Mutating a nanobody against a thioredoxin domain-containing protein

The target was a thioredoxin domain-containing protein from Cystobacterineae, possibly just one domain of it. Its site was mostly helical, mixing hydrophobic and charged side chains.

Target sequence: MPLRRDIPLFQLATEDGHERGTRKAWQRREMVVALLHANCEDCQRLHAELEALAPGWHEEEVEAFTVMMPGQPGEPVLPGALKDEQGTVTWKLSECFGRVPGTAVVAVASRFGELYGVVEVHGQPTARVLAEALEWLDLAQRQCGECSAPLWD

Starting nanobody: QVQLQESGGGLVQPGGSLRLSCAASGRPLSDYSVSWFRQAPGKEREFVAVAGRRRRETFYADSVQGRFTVSRDDAKNTVYLQMNSLKPEDTAVYYCAIRVLDGPGLPTAYWGQGTQVTVSS

Backbone model:
């Protein structure tokens, strides 16, 4: 079987300038990466659910990132989401996920950045998207995705 | 290598309650998110609820939110679906499912045989 792809590293800021990125989670926490539209009801609902899960996930060695894809001026903001104003992170993540840039997804990666699964946001209920993401997260946390890479301090 | 068995279905009047069970053998359900689905005659199988592994990892389809509750009994290797305020549109065969990944590649979905729920006046 071919090896899983690695997600690209990124560092982005929220609307109020707070920076977050994958480096702080690397080797420490599984990652849930949502690539979402700000002006989309399904994406807004999904983001709200991920924000509600995030504190408990943090305690369970999971880090959630919402990357807000580039939009039009004046569009709403997903509260607490990371802005990708230049679209560079959107493009890199979409390529890694095997999707056309602009496709809204939730992806799950191991703490070593190994991509486990990609769930499309549109075409199914938010609860279904979350259920599938949870299944991938369960699998990522049980598999030894870090066997070939040491911990960094 | 996993078997899932649903039980607890039956005939009930509108407004009534039922509790479905999903019992597993071959793997501990404590390691998995367990999803409930249902299929009415002539319709596609639809998501009902998920019982995640962790606290607060429960989600419900809009049509059942507030009426259905999932729970776990890991000692009995069983997940439950408590169905209250049942409506005729809840009539379906109910299935539980898990996904298992035993190596690189795509996970395998394991389904139970299903249990019939009929809500009629």

Residues are numbered sequentially along each chain, not by an antibody scheme. All structures and effects on binding described here were computed, not measured in a laboratory.

The first candidate carried D31A in the binder's CDR1 loop, and computed binding went up. Asp31 had rested against the target's Arg142, whereas alanine only grazed the target's Asp138. Removing a negative charge near that aspartate may have helped. The mutation was kept.

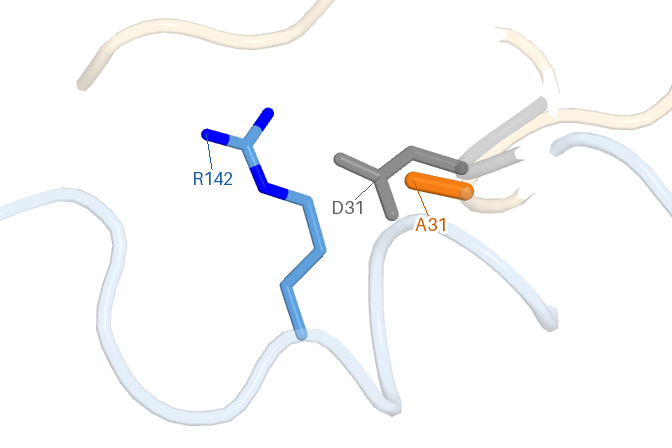
D31A beside target Arg142, with the old side chain gray, the new one orange and target residues blue, as in all close-ups. In every panel, a dashed line is a polar contact in that particular model; the description keeps to bonds found in a majority of the models.

V50L, in CDR2, was predicted to be severely damaging. Val50 had sat against the target's Ala131, and with leucine no reliable bound arrangement emerged. The space there was probably too tight for a longer side chain.

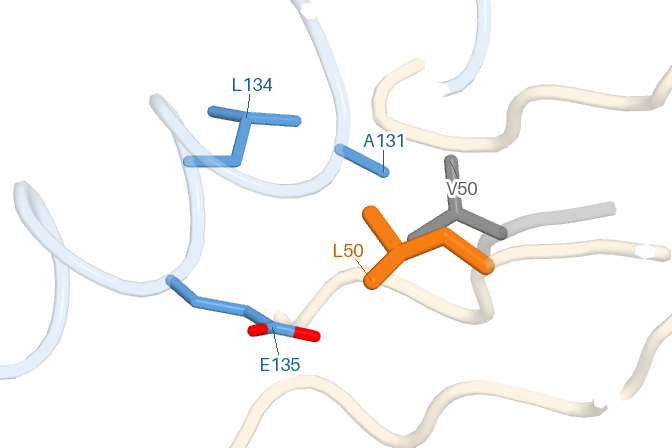
V50L with target Ala131, Leu134 and Glu135.

With F59L, also in CDR2, computed binding fell sharply. The Phe59 ring had lain against the target's Glu49, Leu53, Ala127, Leu130 and Leu134. Leucine reached only Leu130, suggesting that this largely hydrophobic patch needed a broad side chain to cover it.

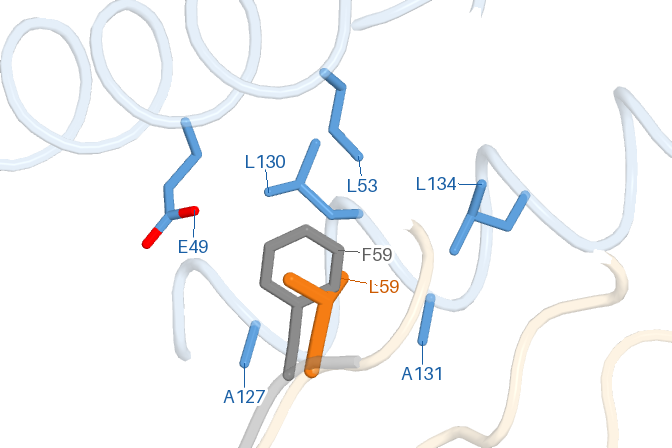
F59L with target Glu49, Leu53, Ala127, Leu130, Ala131 and Leu134.

The predicted effect of R54Y in CDR2 was strongly negative. Arg54 had contacted the target's Glu60 and hydrogen-bonded to its Gln141, while the tyrosine variant could not be placed with confidence. A rigid, neutral ring was presumably a poor substitute for a flexible cation on this acidic surface.

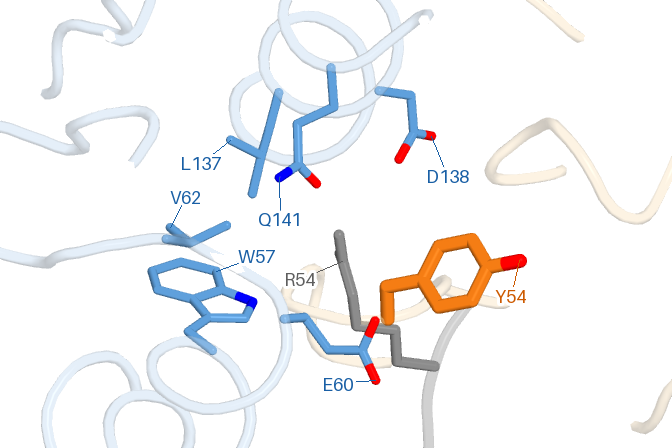
R54Y overlaid on the earlier design's pose, with target Trp57, Glu60, Val62, Leu137, Asp138 and Gln141.

F59Y greatly underperformed the best design so far in silico. Tyrosine retained phenylalanine's contacts with the target's Glu49, Ala127, Leu130 and Leu134 but lost Leu53. Its added hydroxyl may have been hard to accommodate among nonpolar groups.

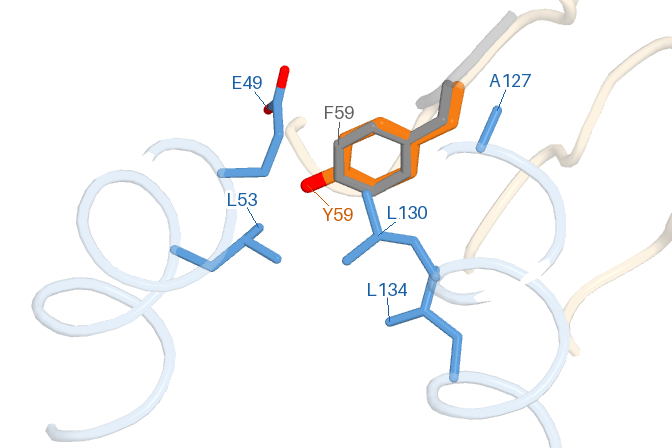
F59Y with target Glu49, Leu53, Ala127, Leu130 and Leu134.

R27H, in CDR1, left computed binding about the same. Neither arginine nor histidine touched the target consistently, which may explain the tolerance. The best design so far kept its arginine.

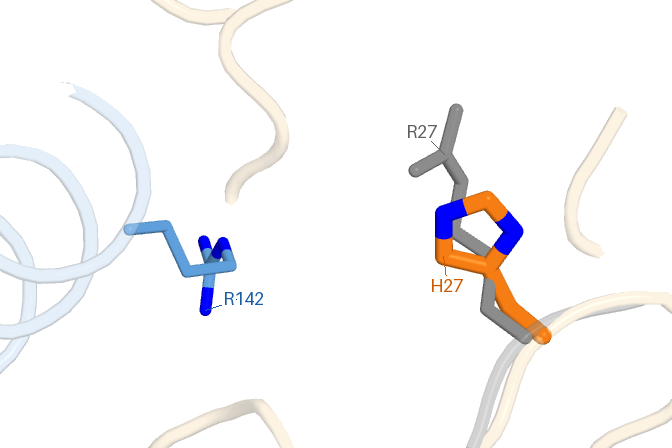
R27H with target Arg142.

S33N in CDR1 was expected to hurt. Ser33 had hydrogen-bonded to the target's Asp138, and asparagine bonded to both Asp138 and Glu135. However, the binder's Ser35 and Arg99 lost their bonds to Glu135, and its Arg53 lost one to Gln141. New contacts from Arg99 to the target's Glu132 and from Leu106 to its Trp136 apparently did not compensate for the disturbed network.

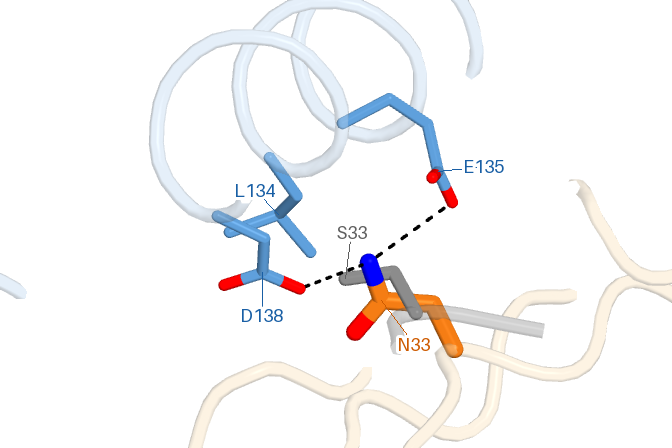
S33N with target Leu134, Glu135 and Asp138.

L106D, in CDR3, was predicted to be advantageous. Neither leucine nor aspartate made lasting contact with the target, so the contacts did not explain the gain. It joined D31A in the best design so far.

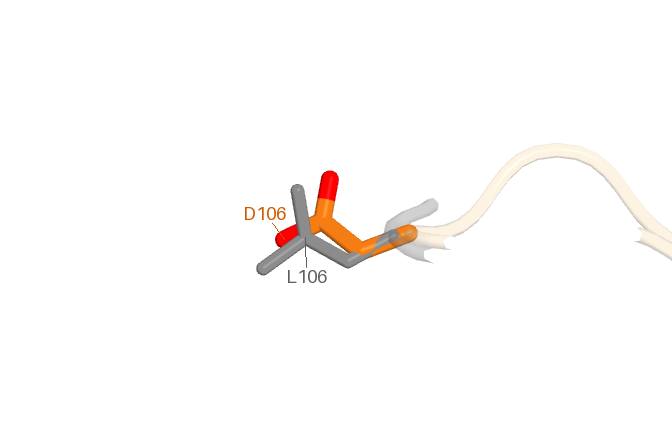
L106D, with no target residue near enough to draw.

Computed binding went down with Y32W in CDR1. Tyr32 had leaned on the target's Arg142, but tryptophan only brushed Arg142 and Asp138. The bulkier ring probably could not settle against the arginine as well.

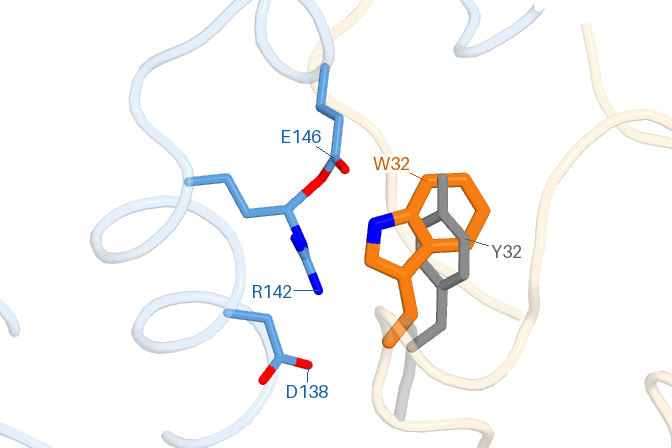
Y32W with target Asp138, Arg142 and Glu146.

R53Q, in CDR2, had a large negative predicted effect. Arg53 had lain against the target's Asp138, forming a salt bridge with it and a hydrogen bond with Gln141. Glutamine gave no dependable model of the complex. Being shorter and neutral, it could not supply the salt bridge, a likely cause.

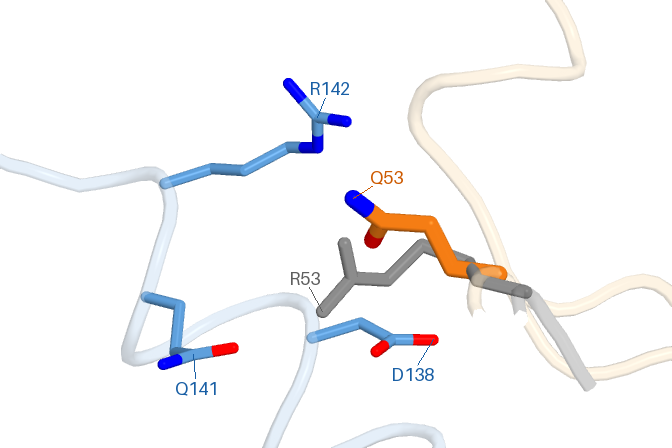
R53Q with target Asp138, Gln141 and Arg142.

F59Y was then tried on the design containing L106D, and computed binding again dropped steeply. This time tyrosine kept all of phenylalanine's partners, including the target's Leu53. Losing that contact therefore could not explain both results, leaving the hydroxyl itself as the more plausible problem.

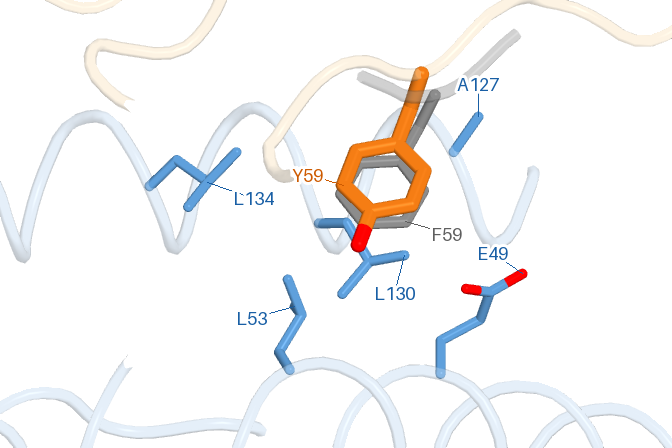
F59Y in the L106D background, with target Glu49, Leu53, Ala127, Leu130 and Leu134.

P104I in CDR3 underperformed in silico. Pro104 had no persistent target contact in the best design so far, whereas isoleucine reached the target's Met1. The added contact did not account for the decline; proline may have been helping to hold the loop's shape.

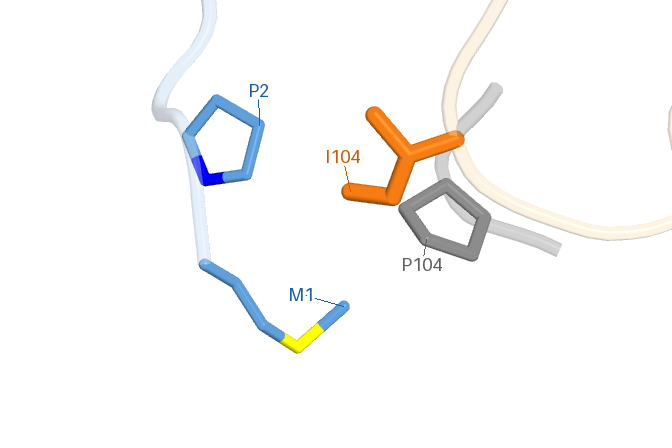
P104I with target Met1 and Pro2.

S33E was expected to hurt badly. Serine had hydrogen-bonded to the target's Asp138, and glutamate yielded no trustworthy placement of the binder. Like asparagine, it may have been too large, and it also brought negative charge toward the target's Glu135 and Asp138.

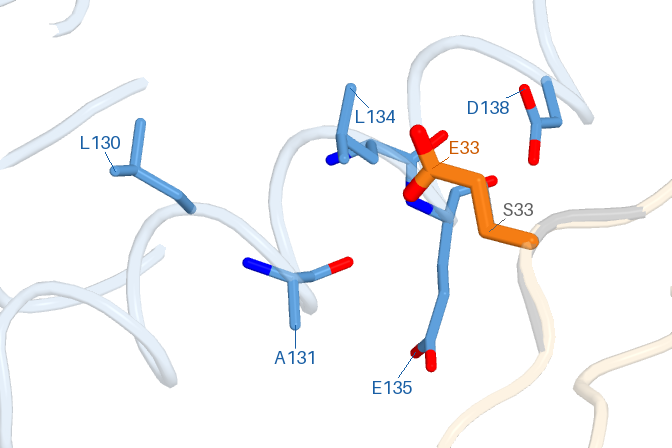
S33E overlaid on the earlier design's pose, with target Leu130, Ala131, Leu134, Glu135 and Asp138.

For R56G in CDR2, the predicted effect was positive. Arginine and glycine alike only skimmed the target's Leu53, but other contacts shifted. The binder's Val50 gained the target's Leu134, and its Arg54 reached Leu137 and exchanged a salt bridge with Glu60 for one with Asp138. The binder's Ser35 lost its hydrogen bond to Glu135, and its Leu101 left Gln143. Glycine's flexibility may have let the loop seat better, and the mutation was carried forward.

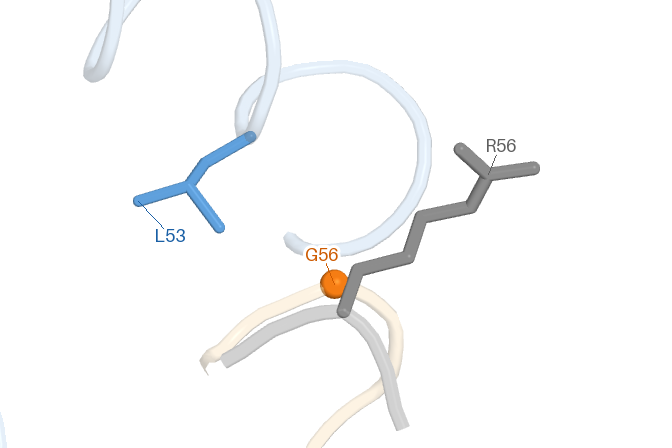
R56G with target Leu53.

E57Y, next door, was predicted to be highly damaging. Glu57 had hydrogen-bonded to the target's Trp57 and touched Leu134, despite lying near the like-charged Asp138. Tyrosine contacted the target's Leu53, Trp57, Glu60 and Leu134, hydrogen-bonding to Glu60 instead. Binder Ser35 regained Glu135 and Arg54 regained its Glu60 salt bridge, but Val50 lost Leu134 and Arg54 lost Leu137. Binder Ala31 also lost a backbone hydrogen bond to the target's Arg142, which binder Arg27, another cation, now approached. The ring may have displaced its neighbors at a cost exceeding its own gains.

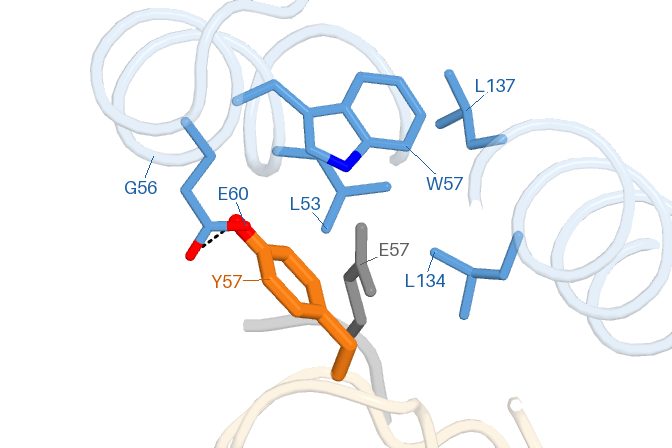
E57Y with target Leu53, Gly56, Trp57, Glu60, Leu134 and Leu137.

The best design overall combined D31A, L106D and R56G. It far outperformed the starting nanobody in silico, and its interface was predicted with confidence.

Final sequence: QVQLQESGGGLVQPGGSLRLSCAASGRPLSAYSVSWFRQAPGKEREFVAVAGRRRGETFYADSVQGRFTVSRDDAKNTVYLQMNSLKPEDTAVYYCAIRVLDGPGDPTAYWGQGTQVTVSS

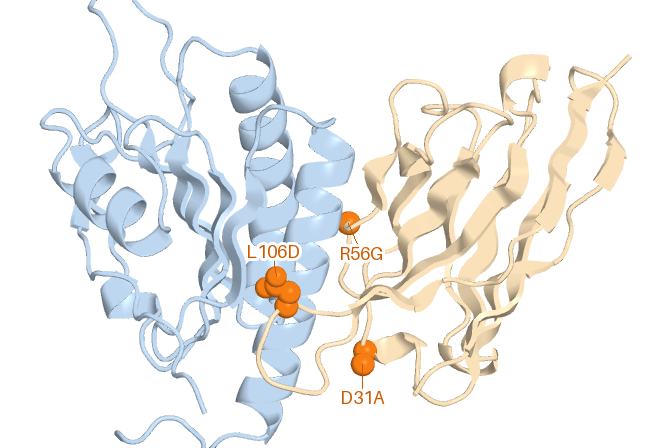
The final complex, with the target pale blue, the binder pale orange and the mutated side chains as orange spheres.

Taken together, the predictions favored a close hydrophobic fit beside a charged network. Binder position 59 preferred phenylalanine over the target's Leu53, Leu130 and Leu134, and position 50 a compact valine against Ala131. Around the target's Asp138 and Gln141, they favored a small serine at binder position 33 and arginines at 53 and 54. Glu57 suited the target's Trp57, and Tyr32 its Arg142. The binder's Phe37 and Phe47 near the target's Arg128, and its Arg99 paired with Glu135, also contributed contacts but were never varied.

At the margins, the predictions favored alanine at binder position 31, glycine at 56, proline at 104 and aspartate at 106. They argued against extra bulk at 32, 33, 50 or 57, a smaller side chain or added hydroxyl at 59, and loss of the positive charges facing Asp138.